Mutational analysis of a minibinder against a cyanobacterial anti-sigma factor antagonist

The binder covers a mostly helical surface of an anti-sigma factor antagonist from Cyanophyceae, where nonpolar side chains lie among serines, threonines and a few charged groups. All structures and binding outcomes described here are computed predictions, and none comes from an assay.

Target sequence: MSTHTVLVPTTRILSATSTTDILCWVNQSLDNGATELLLDLRNVMFMDSCGLGTLVVALTRVQAMGGTFALCSLGGQARMLLEETDTEQMFTIYSDRQMFEQRLAVA

Starting sequence of the 89-residue minibinder: SMSLEEGKEALREFLKEYFKKFKKAIKFIVKEIKEKPDDEKAKRFLYEAIKELVEQYSKNPEALIKALKEFEGDLDELVEFVEEILKEI

This is the structural model for those sequences.
């Protein structure tokens, strides 16, 4: 049985101010044995270099522990940035949280 | 014990392996930092992110962290160090 956890940042801009909350959530989730982490970006429309770096670090950290780090509800400039930097294909991306939860029910 | 120069070389090799997978993303980060050189938040983020990567994934984090701290007094040197790594990968 996989253990999952979800974080829904409330900021419209993923930036340096987001890093602590996201990485703390990742660390706590992995320490608690979670193997499926979802970052729900429904409120996020913009992302700067610190935001992008945070996602890359989170992905790497979760993968190092054998887990899956996924995104959902990706839109706005944030989606375009992941495409431009060739990082979109590195993430598991769902259209929304419901799709993620449906995938867990089938697995 | 490892000298600071040996630690800096080890840090460089560690980051080369990590940055190969994310070269364009790291280039974007460096480009944005250089476009706003008075924005110390992005430079500080880069420093703290590298510190966390070393702590989480290095087999010898103490030596690499010691080397990384040499950049703490001048974060522009850290940005140049990362830029040099990007040119090699």
């Amino acid at each position: 049985m996989s253990t999952h956890t979800v974080l829904v940042p409330t900021t419209r801009i993923l930036s340096a101010t987001s890093t602590t909350d996201i990485l703390c959530w990742v660390n706590q989730s992995l320490d608690n044995g979670a193997t499926e982490l979802l970052l729900d970006l429904r409120n996020v429309m913009f992302m700067d270099s610190c935001g992008l770096g945070t996602l890359v670090v989170a992905l790497t950290r979760v993968q190092a522990m054998g887990g899956t780090f996924a995104l959902c509800s990706l839109g706005g400039q944030a989606r375009m940035l992941l495409e431009e930097t060739d990082t979109e294909q590195m993430f598991t991306i769902y259209s929304d949280r419901q799709m993620f939860e449906q995938r867990l029910a089938v697995a | 014990s490892m000298s600071l120069e040996e630690g800096k070389e080890a840090l460089r090799e560690f980051l080369k392996e990590y940055f190969k997978k994310f070269k364009k993303a790291i280039k974007f980060i460096v480009k944005e930092i250089k476009e706003k050189p008075d924005d110390e938040k992005a430079k500080r983020f880069l420093y703290e992110a590298i510190k966390e990567l070393v702590e989480q994934y290095s087999k010898n984090p103490e030596a690499l962290i010691k080397a990384l701290k040499e950049f703490e007094g001048d974060l522009d040197e850290l940005v140049e160090f990362v830029e040099e790594i990007l040119k090699e990968i």

In the starting model, binder helix 1 runs across target Ser49, Leu52, Val56, Leu81, Thr85, Asp86 and Met90, while helix 2 meets target Thr19, Cys50, Gly53, Thr60, Arg61 and Ala64. Each trial mutates the best binder so far, called the baseline, and is compared with it.

Upon F22L, the first trial, the complex is predicted to form about as readily as before. Binder Phe22, in helix 1, rests against target Val56 and Met90, whereas the smaller leucine reaches only Met90. Elsewhere, target Thr60 gains a contact with binder Gln56 and loses a backbone hydrogen bond from binder Tyr57. Leucine seems an adequate nonpolar substitute, but the baseline keeps Phe22.

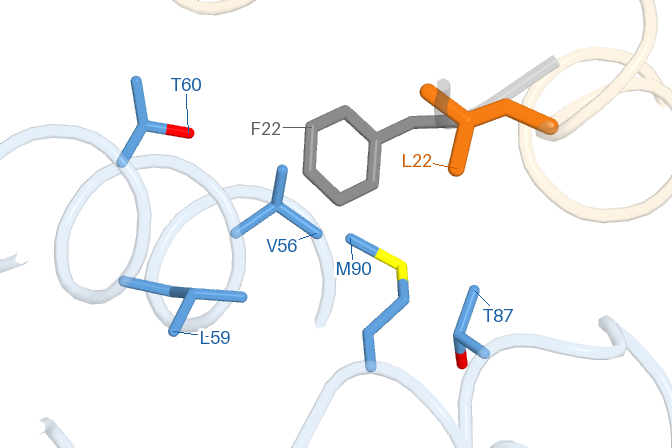
F22L is shown with the old side chain in gray, the new one in orange, and target Val56, Leu59, Thr60, Thr87 and Met90 in blue. Each close-up shows one of several predicted models, with close polar atoms joined by dashes; the text follows the consensus of the predictions, so the two can differ.

Predicted affinity for the Y57K variant stays about the same. Binder Tyr57, in helix 2, touches target Thr60 and Ala64 and hydrogen-bonds to the Thr60 backbone. Lysine keeps only the packing against Thr60, which suggests that the tyrosine's other interactions add little net benefit. The mutation is not kept.

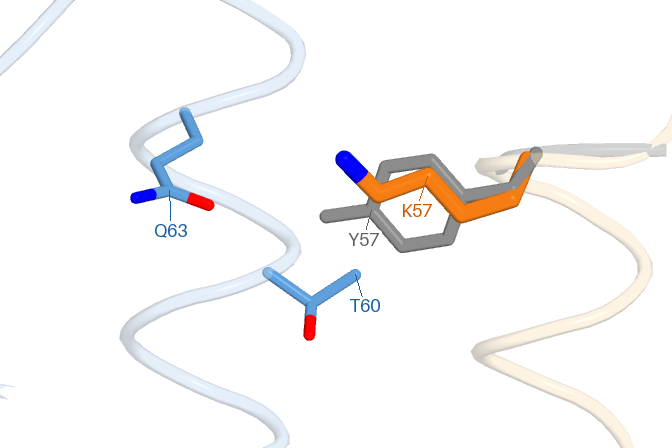
Y57K is shown beside target Thr60 and Gln63, with the old binder superimposed on the new pose.

The Y57L variant is expected to bind the target better. Like lysine, binder Leu57 touches only target Thr60, so the contacts do not explain the difference between them. A compact, uncharged side chain may simply be easier to bury against threonine. Y57L enters the baseline.

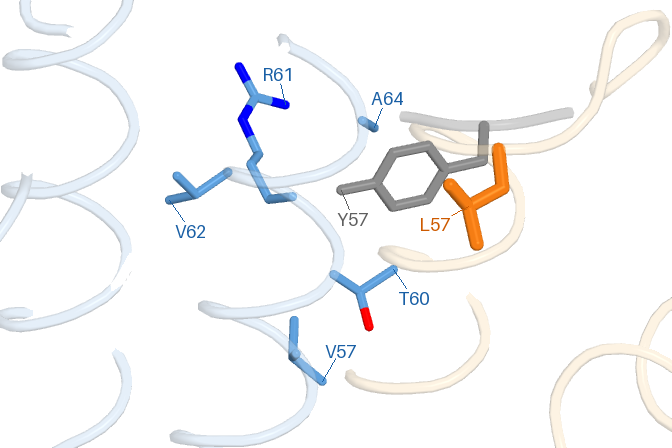
Y57L is shown with target Val57, Thr60, Arg61, Val62 and Ala64.

With E32Y, the modelled association with the target seems to deteriorate. Binder Glu32, in helix 1, hydrogen-bonds to both the backbone and the side chain of target Ser49. The variant cannot be placed reliably on the target, but a bulky phenol is unlikely to reproduce the way a carboxylate accepts these bonds. Glu32 stays.

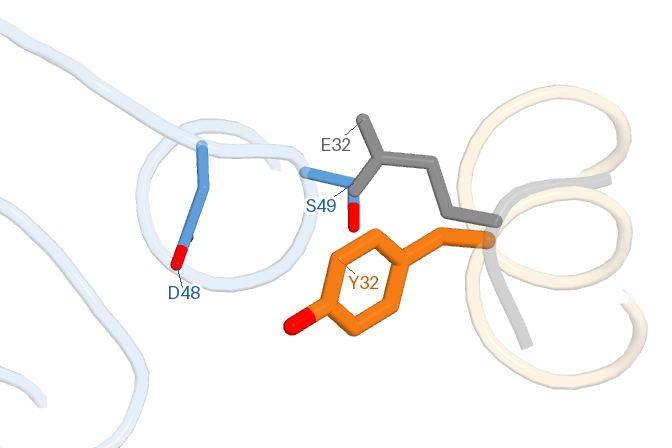
E32Y is shown next to target Asp48 and Ser49.

Once F28L+E32Y+F45V is made, the predicted interaction is severely undermined, and no dependable pose emerges. Besides the Glu32 hydrogen bonds, the binder gives up the ring of Phe28, which lies on target Ser49, Leu81 and Thr85, and that of Phe45, which covers target Thr19, Cys50 and Gly53. The loss exceeds that from E32Y alone, suggesting that at least one of these rings matters. The baseline is unchanged.

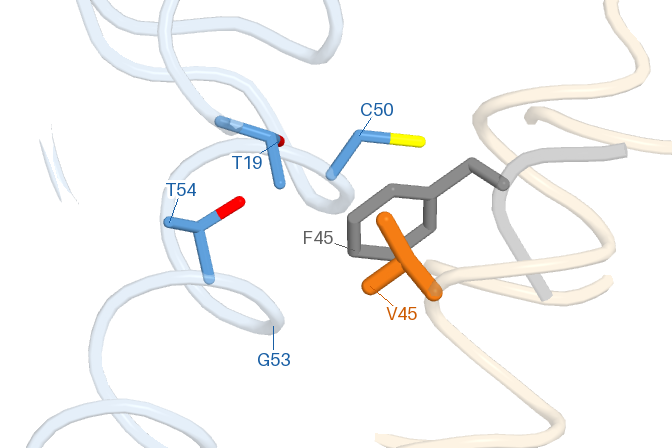
F45V is shown with target Thr19, Cys50, Gly53 and Thr54.

In the E5K+Y18F variant, computed recognition of the target improves over the baseline. Both mutations are in helix 1, where position 5 has no lasting target contact before or after. Binder Tyr18 touches and hydrogen-bonds to target Thr60; phenylalanine forgoes the bond but packs against both Thr60 and Val56. Binder Leu53 also gains contact with target Val57. More continuous nonpolar packing is a plausible cause, although neither mutation is tested alone. Both are carried forward.

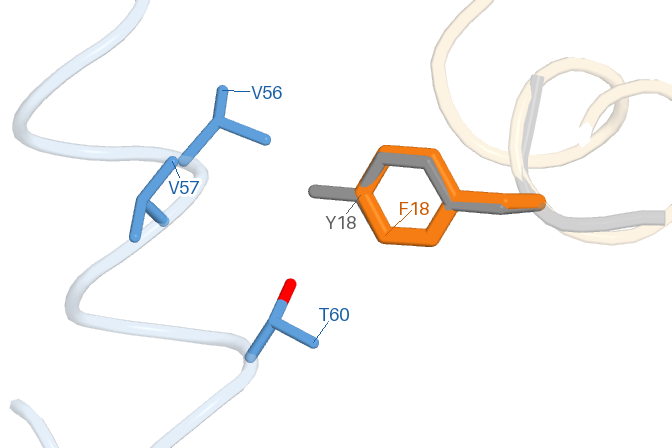
Y18F is shown with target Val56, Val57 and Thr60.

Upon L53I+Q56T+I89V, the complex is predicted to form much more readily. In helix 2, binder Ile53 keeps the leucine's contacts with target Val57 and Thr60, and Thr56 touches target Thr60 and Arg61, where glutamine touches only Arg61. Binder position 89, in a loop, makes no persistent contact either way. The β-branched side chains may fit more snugly around Thr60, but the small change in contacts hardly accounts for so large a gain. All three mutations join the baseline.

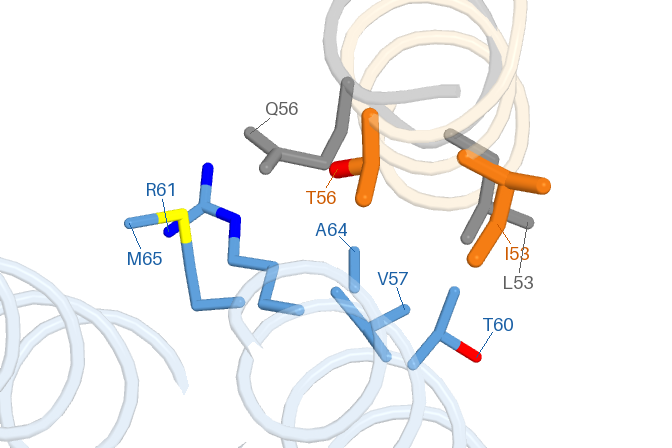
L53I and Q56T are shown with target Val57, Thr60, Arg61, Ala64 and Met65.

Predicted affinity for the I29K+I53L variant drops sharply, and its position on the target is uncertain. In the baseline, binder Ile29 in helix 1 sits against target Ser49, and Ile53 against target Val57 and Thr60. Because earlier designs accommodate Leu53, suspicion falls more on the charge introduced at position 29, though the trial does not separate the two. Neither is retained.

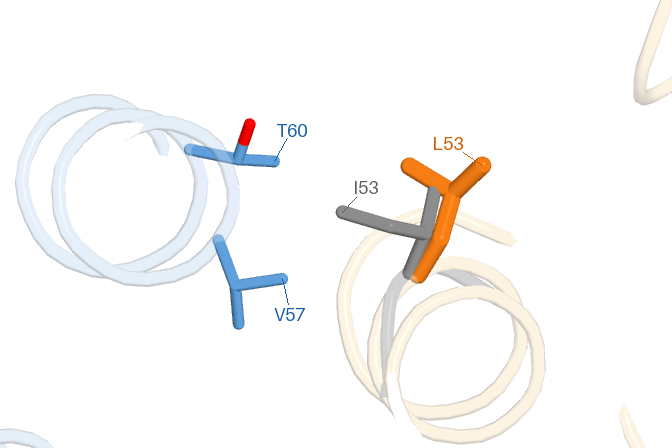
I53L is shown near target Val57 and Thr60, with the variant superimposed on the earlier design's pose.

The F22M+A25E variant is expected to bind far worse, and yields no trustworthy model of the complex. In the baseline, binder Phe22 fills a hydrophobic patch formed by target Val56, Leu59 and Met90, while Ala25, a helical turn away, meets target Leu52. Glutamate probably brings too much bulk and charge to that close approach, and flexible methionine may replace the ring poorly. Both are discarded.

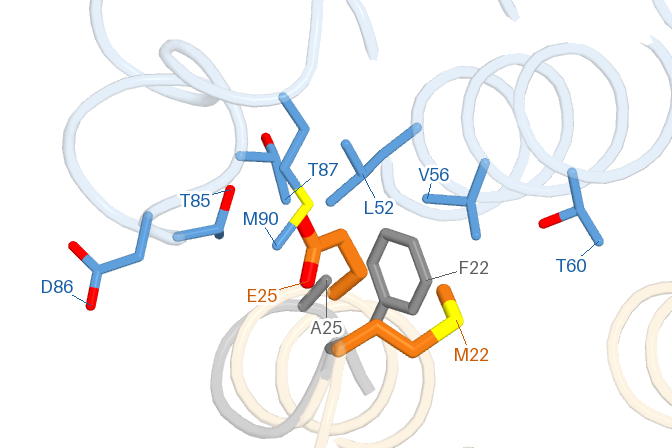
F22M and A25E are shown overlaid on the earlier design's pose, with target residues including Leu52, Val56, Asp86 and Met90.

With F45D+L46F, the computed association seems to deteriorate greatly, leaving no reliable bound arrangement. Binder Phe45, in helix 2, lies over target Thr19, Cys50 and Gly53, while the neighbouring Leu46 has no stable contact with the target. Glycine leaves a shallow space that a flat ring can cover and a short, charged aspartate presumably cannot, although added bulk at position 46 could also contribute. The baseline stands.

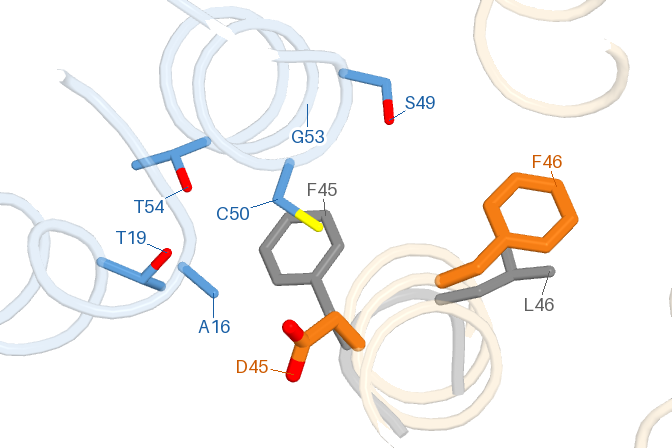
F45D and L46F are shown with target Ala16, Thr19, Ser49, Cys50, Gly53 and Thr54.

Once T56D is made, the modelled interaction is preserved at about the baseline level. Binder Asp56 forms a salt bridge with target Arg61, but both it and binder Ile53 lose contact with target Thr60. The new charge pairing may just offset the lost packing. The binder keeps Thr56.

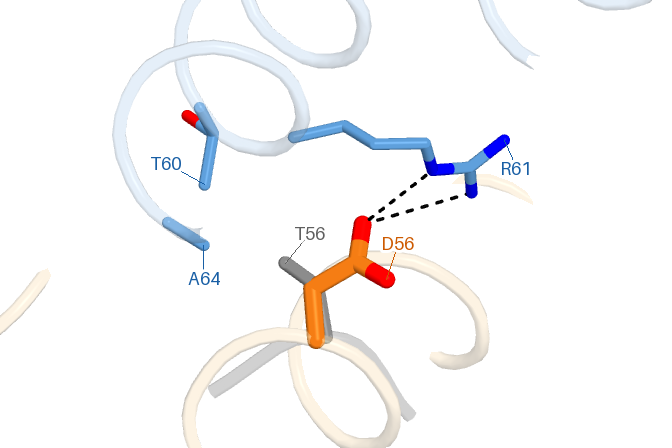
T56D is shown with target Thr60, Arg61 and Ala64.

In the K21R+I29T variant, predicted recognition is far poorer than in the baseline. Binder Lys21 only grazes target Met90, and arginine does the same at Met90 and Gln63. The packing of binder Ile29 against target Ser49 dwindles to a marginal touch with threonine. Binder Phe18 also loses target Val56, and Phe22 loses target Leu59, so helix 1 may be seated less well as a whole. Neither mutation is adopted.

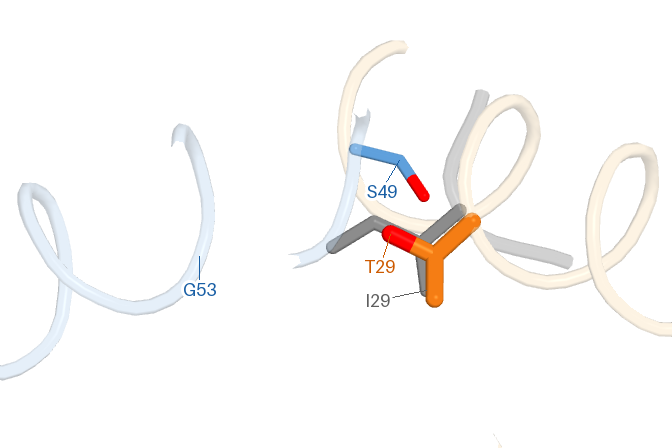
I29T is shown with target Ser49 and Gly53.

Upon F18M+E32I, the complex is predicted to form much less readily, and its geometry is unresolved. The mutations remove the ring that binder Phe18 sets against target Val56 and the carboxylate that Glu32 offers to target Ser49. An isoleucine side chain cannot hydrogen-bond, so the result is consistent with E32Y, but the share due to Met18 is unknown. The baseline is retained.

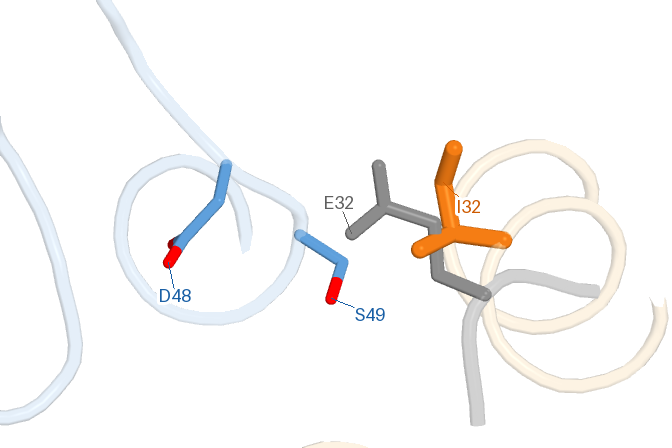
E32I is shown beside target Asp48 and Ser49.

Predicted affinity for the F22D variant falls steeply, with no credible placement on the target. This single mutation puts a carboxylate where binder Phe22 meets target Val56, Leu59 and Met90, none of which can compensate a buried charge. Given that leucine is tolerated in the first trial, the position appears to need hydrophobic character more than an aromatic ring. Phe22 remains.

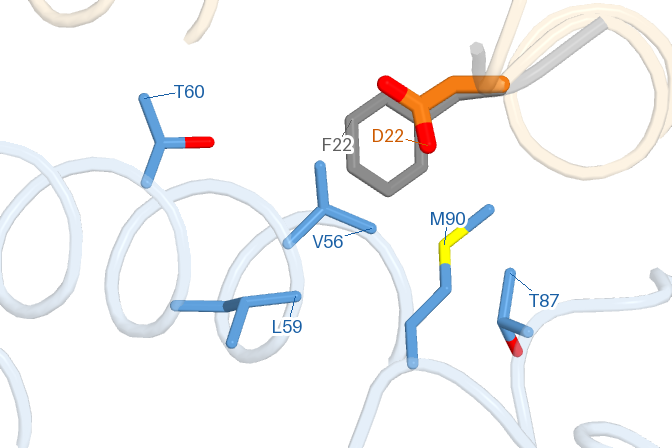
F22D is shown overlaid on the earlier design's pose, with target Val56, Leu59, Thr60, Thr87 and Met90.

The E52D variant is expected to bind about as well as the baseline. At this helix 2 position, either acid touches target Val57 and forms a salt bridge with target Arg61, whose flexible side chain can presumably adjust to the shorter partner. Binder Ile53 loses its contact with target Thr60 at no evident cost. The mutation is not carried forward.

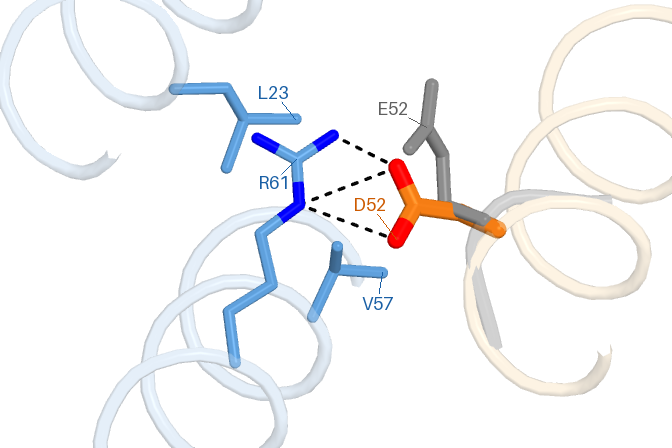
E52D is shown with target Leu23, Val57 and Arg61.

With F14L+E52W, the modelled association seems to improve. Binder position 14, in helix 1, has no consistent target contact in either form. Binder Trp52 gives up the salt bridge but spreads over target Leu23, Asn27, Val57 and Arg61, hydrogen-bonding to the Val57 backbone and, through its own backbone, to Arg61. Binder Glu55 now pairs with Arg61, while Phe18 gains target Thr60 and Phe45 gains target Thr54. The broader coverage may explain the gain, but F14L could also contribute. Both enter the baseline.

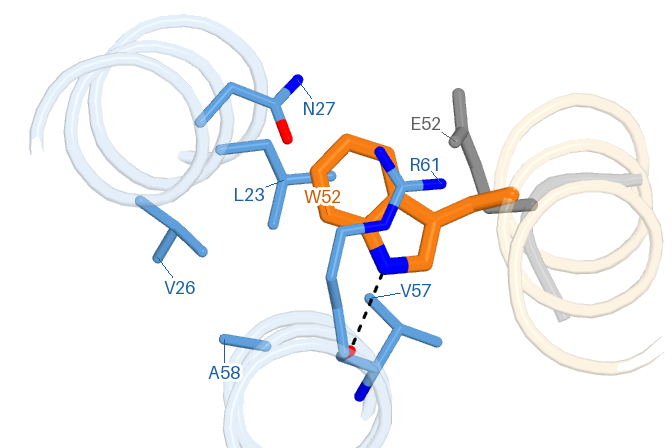
E52W is shown with target Leu23, Val26, Asn27, Val57, Ala58 and Arg61.

Once K24R+F28W is made, the predicted interaction is weakened. In helix 1, binder Arg24 keeps the lysine's packing against target Thr85 and Asp86 and its salt bridge to Asp86, adding a hydrogen bond to the backbone of target Glu84. Binder Trp28 retains target Ser49, Leu81 and Thr85 and also reaches Asp48 and Leu52. These added contacts do not explain the decline; the larger side chains may fit with some strain. Neither is kept.

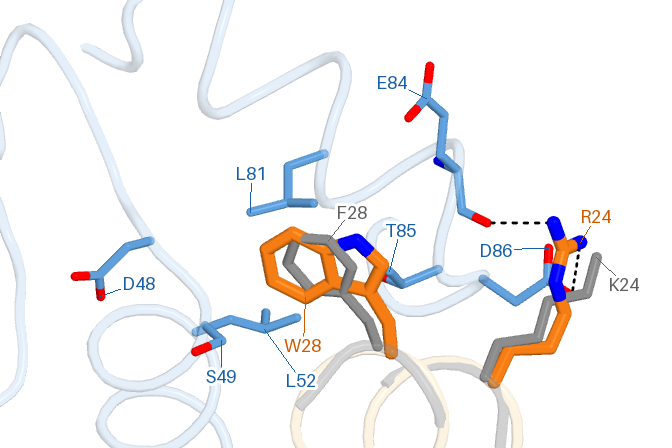
K24R and F28W are shown with target Asp48, Ser49, Leu52, Leu81, Glu84, Thr85 and Asp86.

In the W52E+E55K variant, computed recognition roughly equals that of the baseline. Binder Glu52 loses the tryptophan's broad packing but restores a salt bridge to target Arg61, while Lys55 loses the bridge made by Glu55 and has no sustained target contact. Tryptophan therefore appears dispensable here, perhaps because Arg61 still has an acidic partner. The baseline does not change.

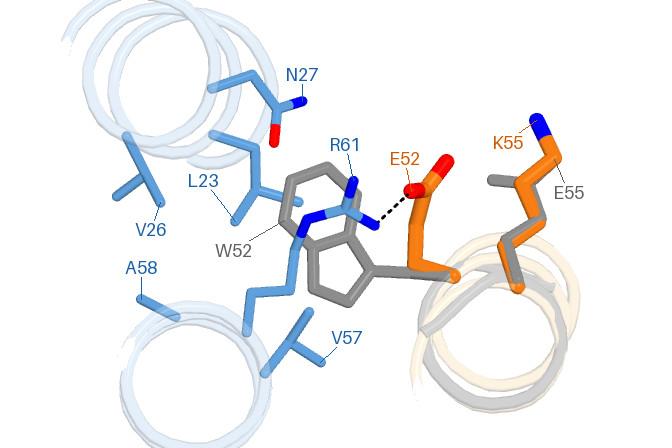
W52E and E55K are shown with target Leu23, Val26, Asn27, Val57, Ala58 and Arg61.

The best design overall carries E5K+F14L+Y18F+E52W+L53I+Q56T+Y57L+I89V. It is predicted to bind far better than the starting design, and its interface is modelled with confidence.

Final sequence: SMSLKEGKEALRELLKEFFKKFKKAIKFIVKEIKEKPDDEKAKRFLYEAIKWIVETLSKNPEALIKALKEFEGDLDELVEFVEEILKEV

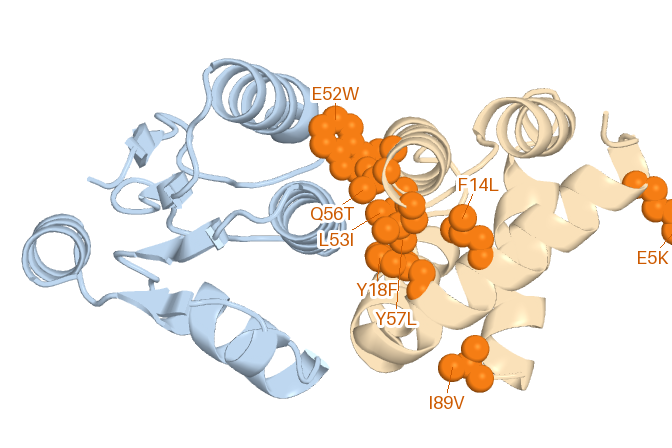
The whole final complex is shown with the target in pale blue, the binder in pale orange, and side chains that differ from the start as orange spheres.

Taken together, the predictions favor a binder that covers this surface with nonpolar side chains and places a few polar partners precisely. On helix 1, they favor phenylalanine at position 18 near target Thr60, a hydrophobic residue at 22 for target Val56, Leu59 and Met90, and phenylalanine at 28 for target Leu81 and Thr85. Target Ser49 is best served by packing from binder Ile29 and hydrogen bonds from Glu32, and target Asp86 pairs with binder Lys24. On helix 2, they favor Phe45 over target Gly53, and compact Ile53, Thr56 and Leu57 around target Thr60. Target Arg61 can take its acidic partner from binder position 52, or from 55 when tryptophan occupies 52.

The clearest things to avoid, because they are tested alone, are an acid at binder position 22 and tyrosine in place of Glu32. Combined mutations also argue, less directly, against acids at 25 or 45, polar or charged residues at 29, shrinking the rings at 28 and 45, and enlarging 24 and 28 together, which adds contacts yet lowers predicted affinity.